# Designing a minibinder against SphR

The target is the alkaline phosphatase synthesis transcriptional regulatory protein SphR.

Target sequence: MAARVRAVLRRTSRQSPAEPSVVELDGITIDSQTQTVILGDEKPSLTPTEFRLLSMLASQPGRPFSRDQIIEGVFGYDFDGYDRTVDVHIANLRRKIEPDVRKPRYVQTVHGVGYRFGDA

Starting binder: QLNVDEEIEKLYQFILALQPNYKKYARPINIALDALEEVEDNADYYSDEELAQIAHNAVEKVEREIAKLQ

The two are predicted to dock like this:
């Protein structure tokens, strides 16, 4: 009993203390406690879904996530929405954070796989 | 002539406006999404004029598909 609880907490807590987690990557700052994003001098306004999507990808930079993994991580196991839901939310997120949506810098497509944060 | 950024912005505006009723507007949304992906795939290889044409053709197709649903 206690061993399973401690192992789960250790895995979900990584090295994080009780303090909020702020992630800084490639000119973007993600503050999970305030649910805010800072991009240079700008503070783009993300919906809760867009913020969770960005946070998931940025949690493992360079690692591709499939559309199914994104659905599970952002929407949950009981998701029954439409089939292009992930692509719509990626488009909305890119419109808000990418300096050039033709050549995404942060949220990148991995063809045949899904999406990732940054370069591999 | 065609401005690539303006045509791309039109596609984003369609997606934003139509997504709340995806069931009705799946086809025009998918056309817009596919065009944005094609622009992304070719951004390093095509001129701005060629990218603008891709986006513009999709805008016209989206508009025709929306008209069919009204």
């Amino acid at each position: 009993m206690a061993a399973r609880v401690r192992a789960v907490l250790r895995r979900t807590s990584r090295q994080s203390p009780a303090e909020p987690s702020v992630v800084e990557l490639d000119g973007i700052t993600i503050d999970s406690q305030t649910q805010t994003v800072i991009l240079g001098d700008e503070k783009p306004s993300l919906t809760p879904t867009e913020f969770r999507l960005l946070s998931m990808l940025a949690s493992q930079p360079g690692r591709p996530f499939s559309r199914d993994q994104i659905i599970e991580g952002v929407f949950g196991y009981d998701f029954d929405g439409y089939d292009r839901t992930v692509d719509v939310h990626i488009a909305n997120l890119r419109r808000k954070i990418e300096p050039d949506v033709r050549k995404p810098r942060y949220v990148q497509t991995v063809h045949g796989v899904g999406y990732r944060f940054g370069d591999a | 002539q065609l401005n690539v950024d303006e045509e791309i912005e039109k596609l984003y505006q369609f997606i934003l406006a139509l997504q709340p009723n995806y069931k009705k507007y799946a086809r025009p949304i998918n056309i817009a999404l596919d065009a944005l992906e094609e622009v992304e795939d070719n951004a390093d290889y095509y001129s701005d004029e060629e990218l603008a044409q891709i986006a513009h053709n999709a805008v016209e197709k989206v508009e025709r598909e929306i008209a069919k649903l009204q």

All structures and binding effects here are computed estimates, which only experiments could confirm.

## Trial 1: L16E/Q19E

Both swaps lie in the binder's first helix. Leu16 has no consistent target contact, while Gln19 rests against target Val88 and hydrogen-bonds to Asn92. The variant is a better predicted binder and becomes the running best. Glu16 forms a salt bridge with target Arg95, and Glu19 keeps Val88 but releases Asn92. Added negative charge plausibly suits this arginine-rich surface, though neither swap can be credited alone.

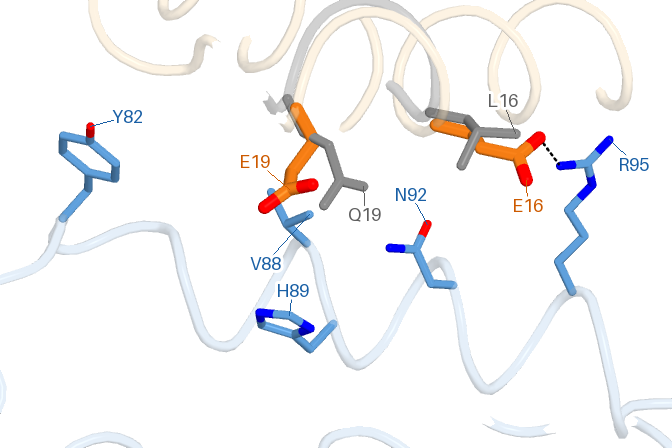
L16E and Q19E near target Tyr82, Val88, Asn92 and Arg95, with old side chains gray, new ones orange and target residues blue. The close-ups each come from a single predicted structure, whose polar contacts are dashed; the text goes by what most predictions agree on, which may be fewer bonds.

## Trial 2: L33D/A43D

In the binder's second helix, Leu33 lies against target Arg84, Asp87 and Val88, and Ala43 against Arg102 and Lys103. The pair is strongly disfavored by the calculation, which finds no reliable binding arrangement. Replacing a hydrophobic contact with a carboxylate beside target Asp87 is a likely cost, but Asp43 may also contribute.

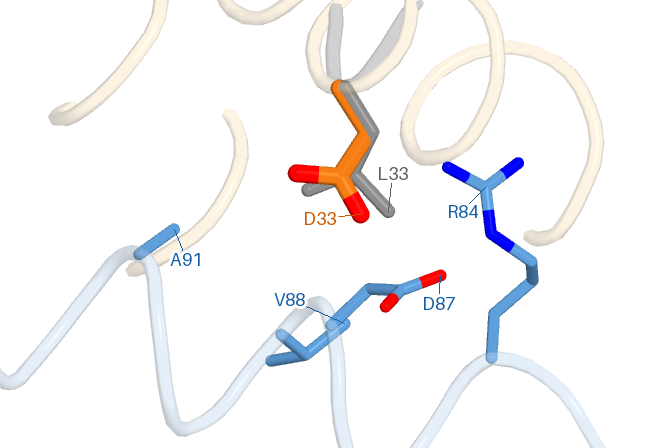
L33D, overlaid on the earlier pose, with target Arg84, Asp87 and Val88.

## Trial 3: D48Q

Asp48, in the binder's third helix, forms a salt bridge with target Arg102. The swap is predicted to weaken binding. Gln48 still hydrogen-bonds to that arginine, but a neutral amide probably cannot replace the attraction between opposite charges.

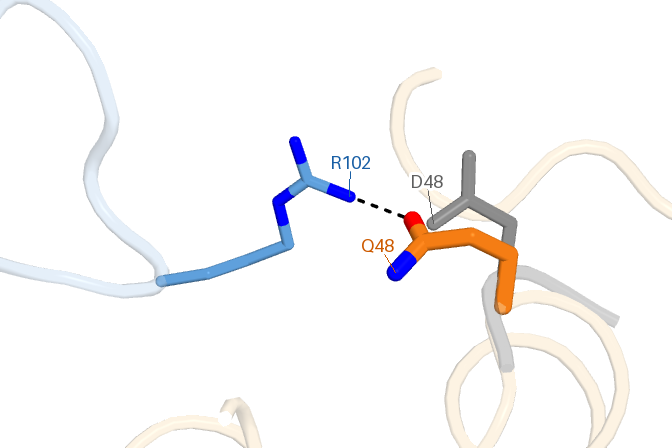
D48Q beside target Arg102.

## Trial 4: Y12K/L33I

The binder's Tyr12, in the first helix, sits against target Ala91, Arg95 and Val101, while Leu33 covers Arg84, Asp87 and Val88. This variant is a much poorer predicted binder, and its placement is uncertain. Lysine trades a broad ring for a positive charge near target Arg95, and isoleucine branches closer to the backbone than leucine. Either could be responsible.

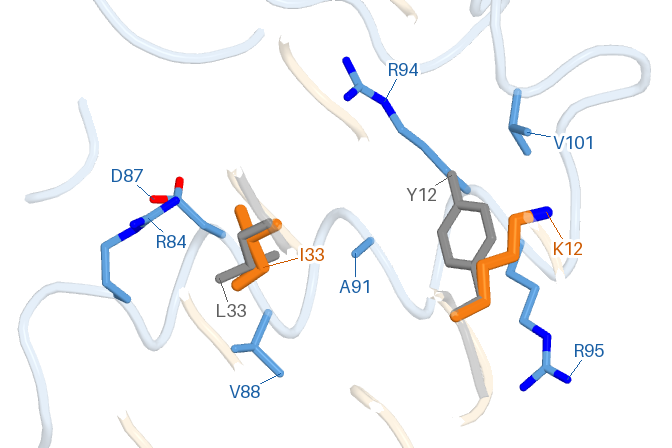
Y12K and L33I, overlaid on the earlier pose, with target Arg84, Val88, Ala91, Arg95 and Val101.

## Trial 5: I29L

Ile29, in the binder's second helix, only grazes target Val88. The swap is predicted to weaken binding sharply, leaving no dependable model of the complex. So slight a contact does not explain this, although isoleucine's shape may matter within the binder itself.

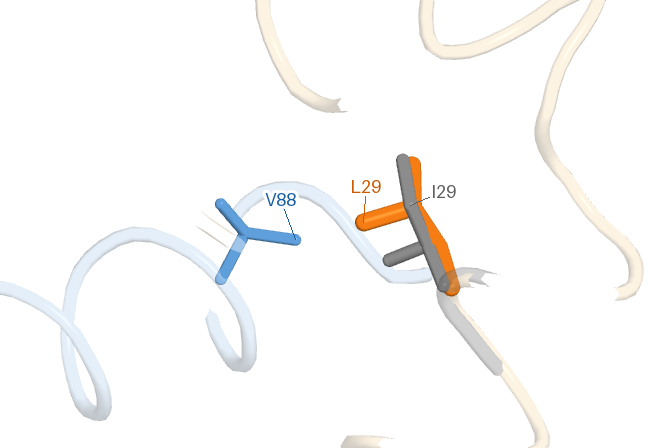
I29L, overlaid on the earlier pose, near target Val88.

## Trial 6: Y12W/E37Q

The binder's Tyr12 contacts target Ala91, Arg95 and Val101, whereas Glu37, in the second helix, has no steady partner. The calculation strongly disfavors the variant and cannot place it reliably. Tryptophan may be too bulky for the site, but the loss of a negative charge facing a basic target could also matter.

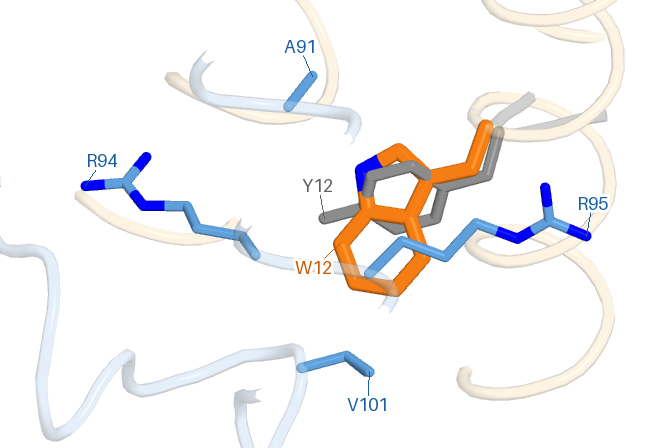
Y12W with target Ala91, Arg94, Arg95 and Val101.

## Trial 7: E40M

Glu40, in the binder's second helix, forms a salt bridge with target Arg94, hydrogen-bonds to Thr109 and touches Pro104. The swap is predicted to strengthen binding and joins L16E/Q19E in the running best. Met40 gives up the polar bonds and nestles against target Arg94, Arg102 and Pro104. The proline ring and the arginines' hydrocarbon stems probably suit a nonpolar partner, despite the charges nearby.

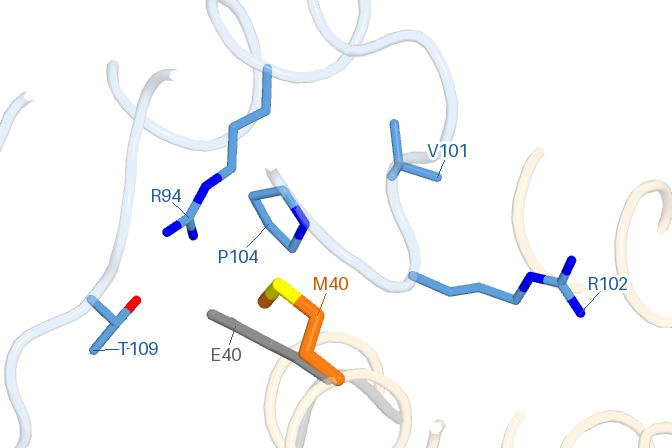
E40M among target Arg94, Arg102, Pro104 and Thr109.

## Trial 8: I15H

Ile15, in the binder's first helix, leans on target Val88. The histidine variant is a far poorer predicted binder, with no trustworthy binding position. A flat, polar ring is probably a poor replacement for isoleucine against valine's methyl groups.

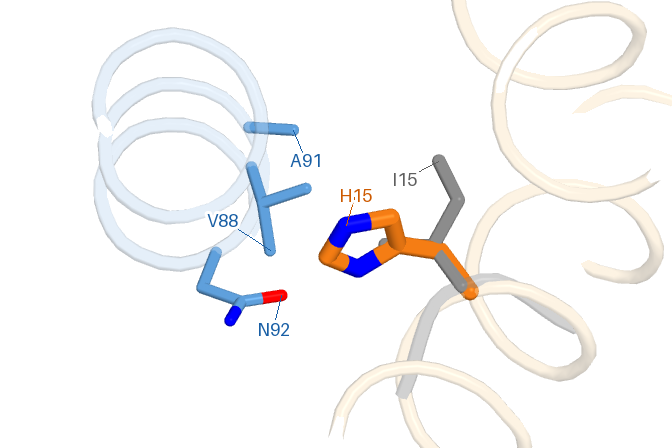
I15H, overlaid on the earlier pose, near target Val88, Ala91 and Asn92.

## Trial 9: E9D/E19L

In the binder's first helix, Glu9 forms a salt bridge with target Arg95. In the running best, Glu19 now hydrogen-bonds to target Tyr82 and touches both it and Val88. Together the swaps are predicted to weaken binding greatly. Asp9 retains the salt bridge and Leu19 touches both neighbors, but the hydrogen bond disappears and the binder's Tyr22 leaves target Arg84. Losing the polar group at position 19 is a plausible cause, though the shorter Asp9 may share responsibility.

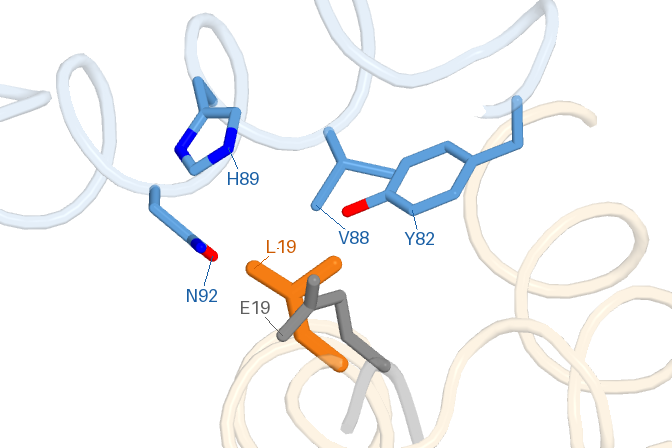
E19L with target Tyr82, Val88, His89 and Asn92.

## Trial 10: M40V

The binder's Met40 lies against target Arg94, Arg102 and Pro104. Predicted binding is essentially unchanged, and the running best keeps methionine. Val40 retains Arg102 and Pro104, while the binder's Glu37 gains a salt bridge with target Arg94 and a hydrogen bond to Thr109. A smaller hydrophobic residue seems sufficient, perhaps helped by this compensation.

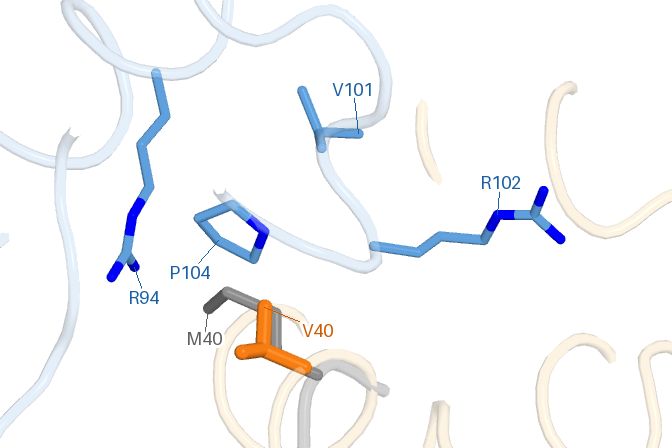
M40V with target Arg94, Arg102 and Pro104.

## Trial 11: N30L

Asn30, in the binder's second helix, just brushes target Arg84. The swap is heavily disfavored by the calculation, and no credible complex emerges. The faint original contact explains little, but a larger, nonpolar side chain may sit badly beside the arginine's charged tip.

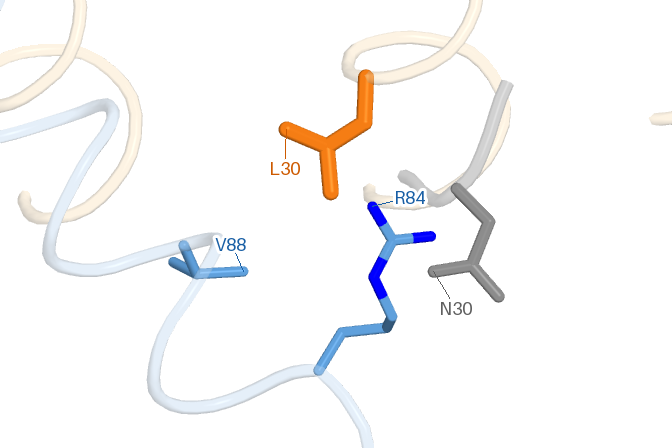
N30L, overlaid on the earlier pose, near target Arg84 and Val88.

## Trial 12: Y12F/N30D

The binder's Tyr12 rests on target Ala91, Arg95 and Val101, and Asn30 lightly touches Arg84. The variant is about as good a predicted binder as the running best and is not carried forward. Phe12 keeps the same contacts, suggesting that the hydroxyl is dispensable. Asp30 forms a salt bridge with target Arg84 and hydrogen-bonds to Tyr82, but the binder's Glu19 loses Tyr82 and Tyr22 loses Arg84. Gains and losses may cancel.

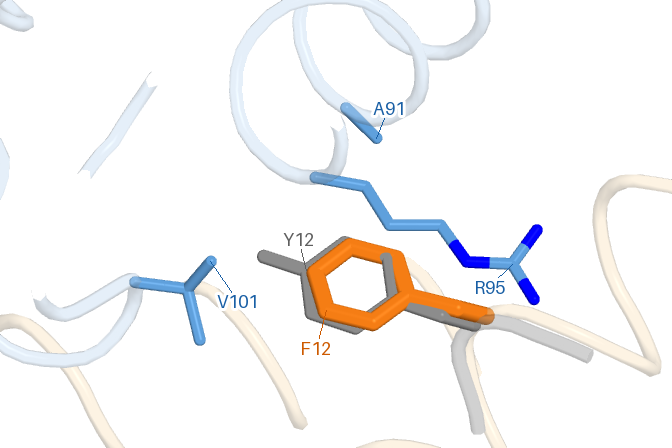
Y12F with target Ala91, Arg95 and Val101.

## Trial 13: D34Q/D44G

The binder's Asp34, in the second helix, forms a salt bridge with target Arg84, and Asp44, in the following loop, forms one with Lys103. A large loss of binding is predicted. Gln34 and Gly44 hardly reach those partners. The missing charge pairs are the likely cause, although their separate contributions are unknown.

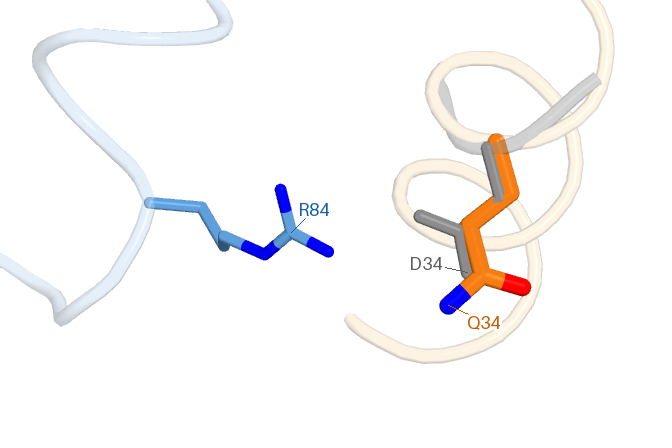
D34Q beside target Arg84.

## Trial 14: Y22R

Tyr22, in the binder's second helix, lies against target Tyr82 and Arg84. The calculation neither favors nor disfavors the swap, so tyrosine stays. Arg22 keeps Tyr82 and forms a salt bridge with target Asp80, while the hydrogen bond to Tyr82 passes from the binder's Glu19 to Asn30. The acidic neighbor probably makes a positive charge acceptable here.

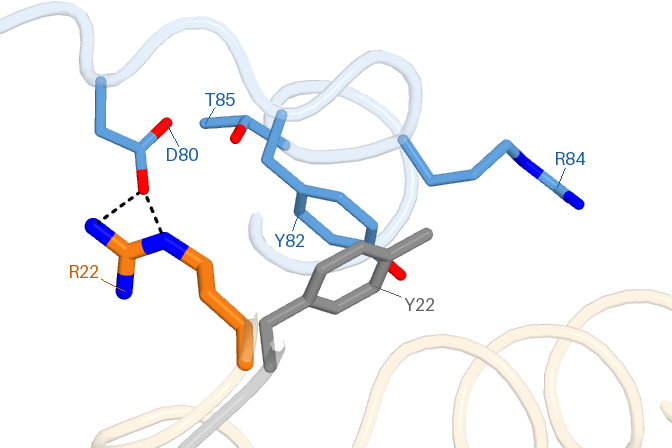
Y22R with target Asp80, Tyr82 and Arg84.

## Trial 15: L33A

The binder's Leu33 spans target Arg84, Asp87 and Val88. Alanine makes a much poorer predicted binder. Ala33 has no lasting target contact, Glu19 loses target Tyr82, and new bonds from the binder's Glu37 to target Arg94 and Thr109 do not compensate. This single swap suggests that leucine's bulk matters, consistent with the paired swaps to aspartate and isoleucine, which also alter its shape.

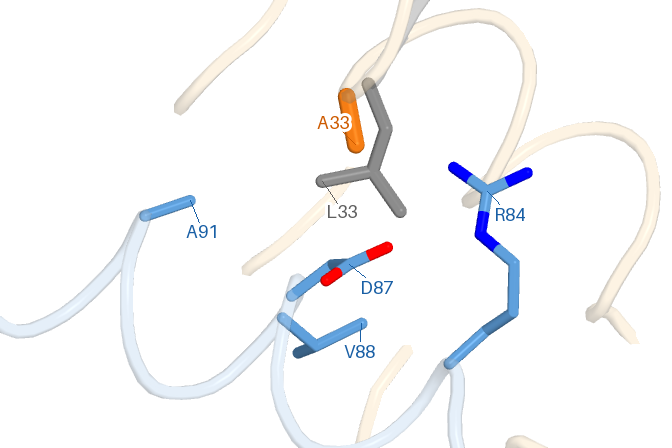
L33A with target Arg84, Asp87 and Val88.

## Trial 16: I8V

Ile8, in the binder's first helix, rests against target Arg102. The swap leaves predicted binding much the same and is not kept. Val8 only skims target Val101, while the binder's Asp5 gains a salt bridge with Arg102, which may offset the lost contact.

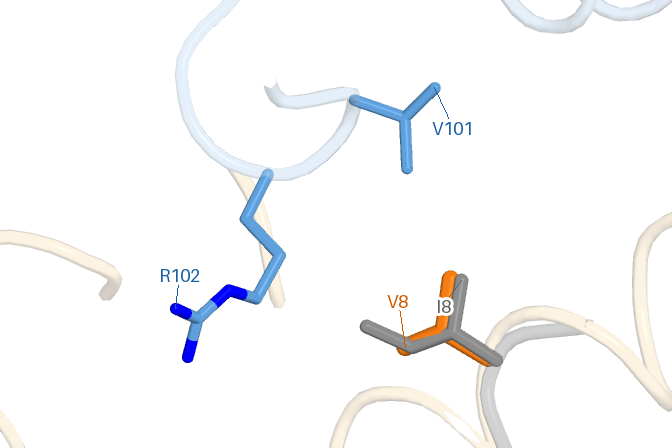
I8V near target Val101 and Arg102.

## Trial 17: E19V

The binder's Glu19 hydrogen-bonds to target Tyr82 and contacts both it and Val88. The swap is predicted to weaken binding substantially. Val19 keeps only Val88, and the binder's Tyr22 loses target Arg84. Together with the leucine variant, this suggests a preference for a long polar side chain. The Tyr82 bond alone may not explain it, since Glu19 loses that bond without penalty in trials 12 and 14, where position 30 supplies it instead.

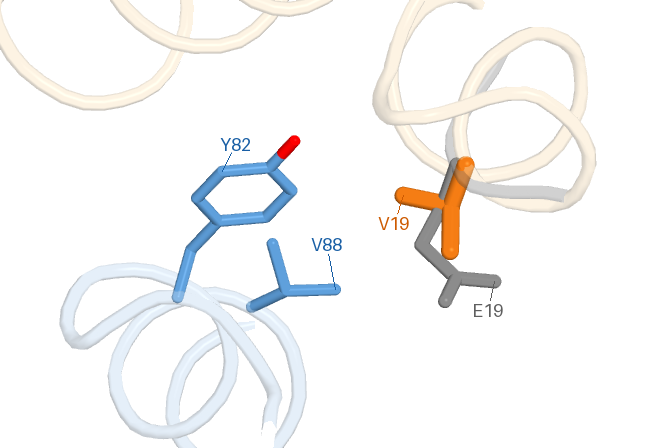
E19V with target Tyr82 and Val88.

## What the predictions favor

The overall best design carries L16E/Q19E/E40M. It is a far better predicted binder than the starting design, and its interface is modelled with confidence.

Final binder: QLNVDEEIEKLYQFIEALEPNYKKYARPINIALDALEEVMDNADYYSDEELAQIAHNAVEKVEREIAKLQ

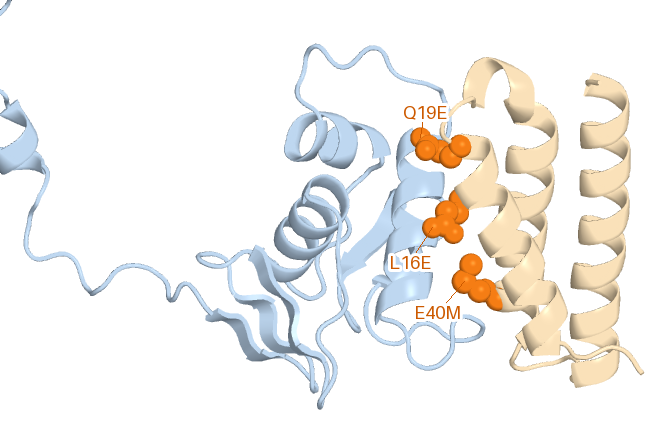
The final complex, with the target pale blue, the binder pale orange and the changed side chains as orange spheres.

The predictions favor hydrophobic contacts supported by well-placed acids. Binder Ile15 and Leu33 cover target Val88, and a tyrosine or phenylalanine at binder position 12 fits against target Ala91, Arg95 and Val101. Position 40 favors a nonpolar residue, methionine or valine, beside target Arg102 and Pro104.

Among the binder's acids, Glu9 and Glu16 pair with target Arg95, Asp34 with Arg84, Asp44 with Lys103 and Asp48 with Arg102, though only Asp48 is tested alone. Glutamate also suits position 19, near target Tyr82 and Val88. The binder tolerates valine at 8, arginine at 22 and, alongside Phe12, aspartate at 30.

The calculations argue against removing the paired acids, shrinking Leu33, or placing histidine at 15, valine at 19, or leucine at 29 or 30. Lysine or tryptophan at 12, leucine at 19 and aspartate at 33 or 43 are also suspect, although each appears only alongside another swap.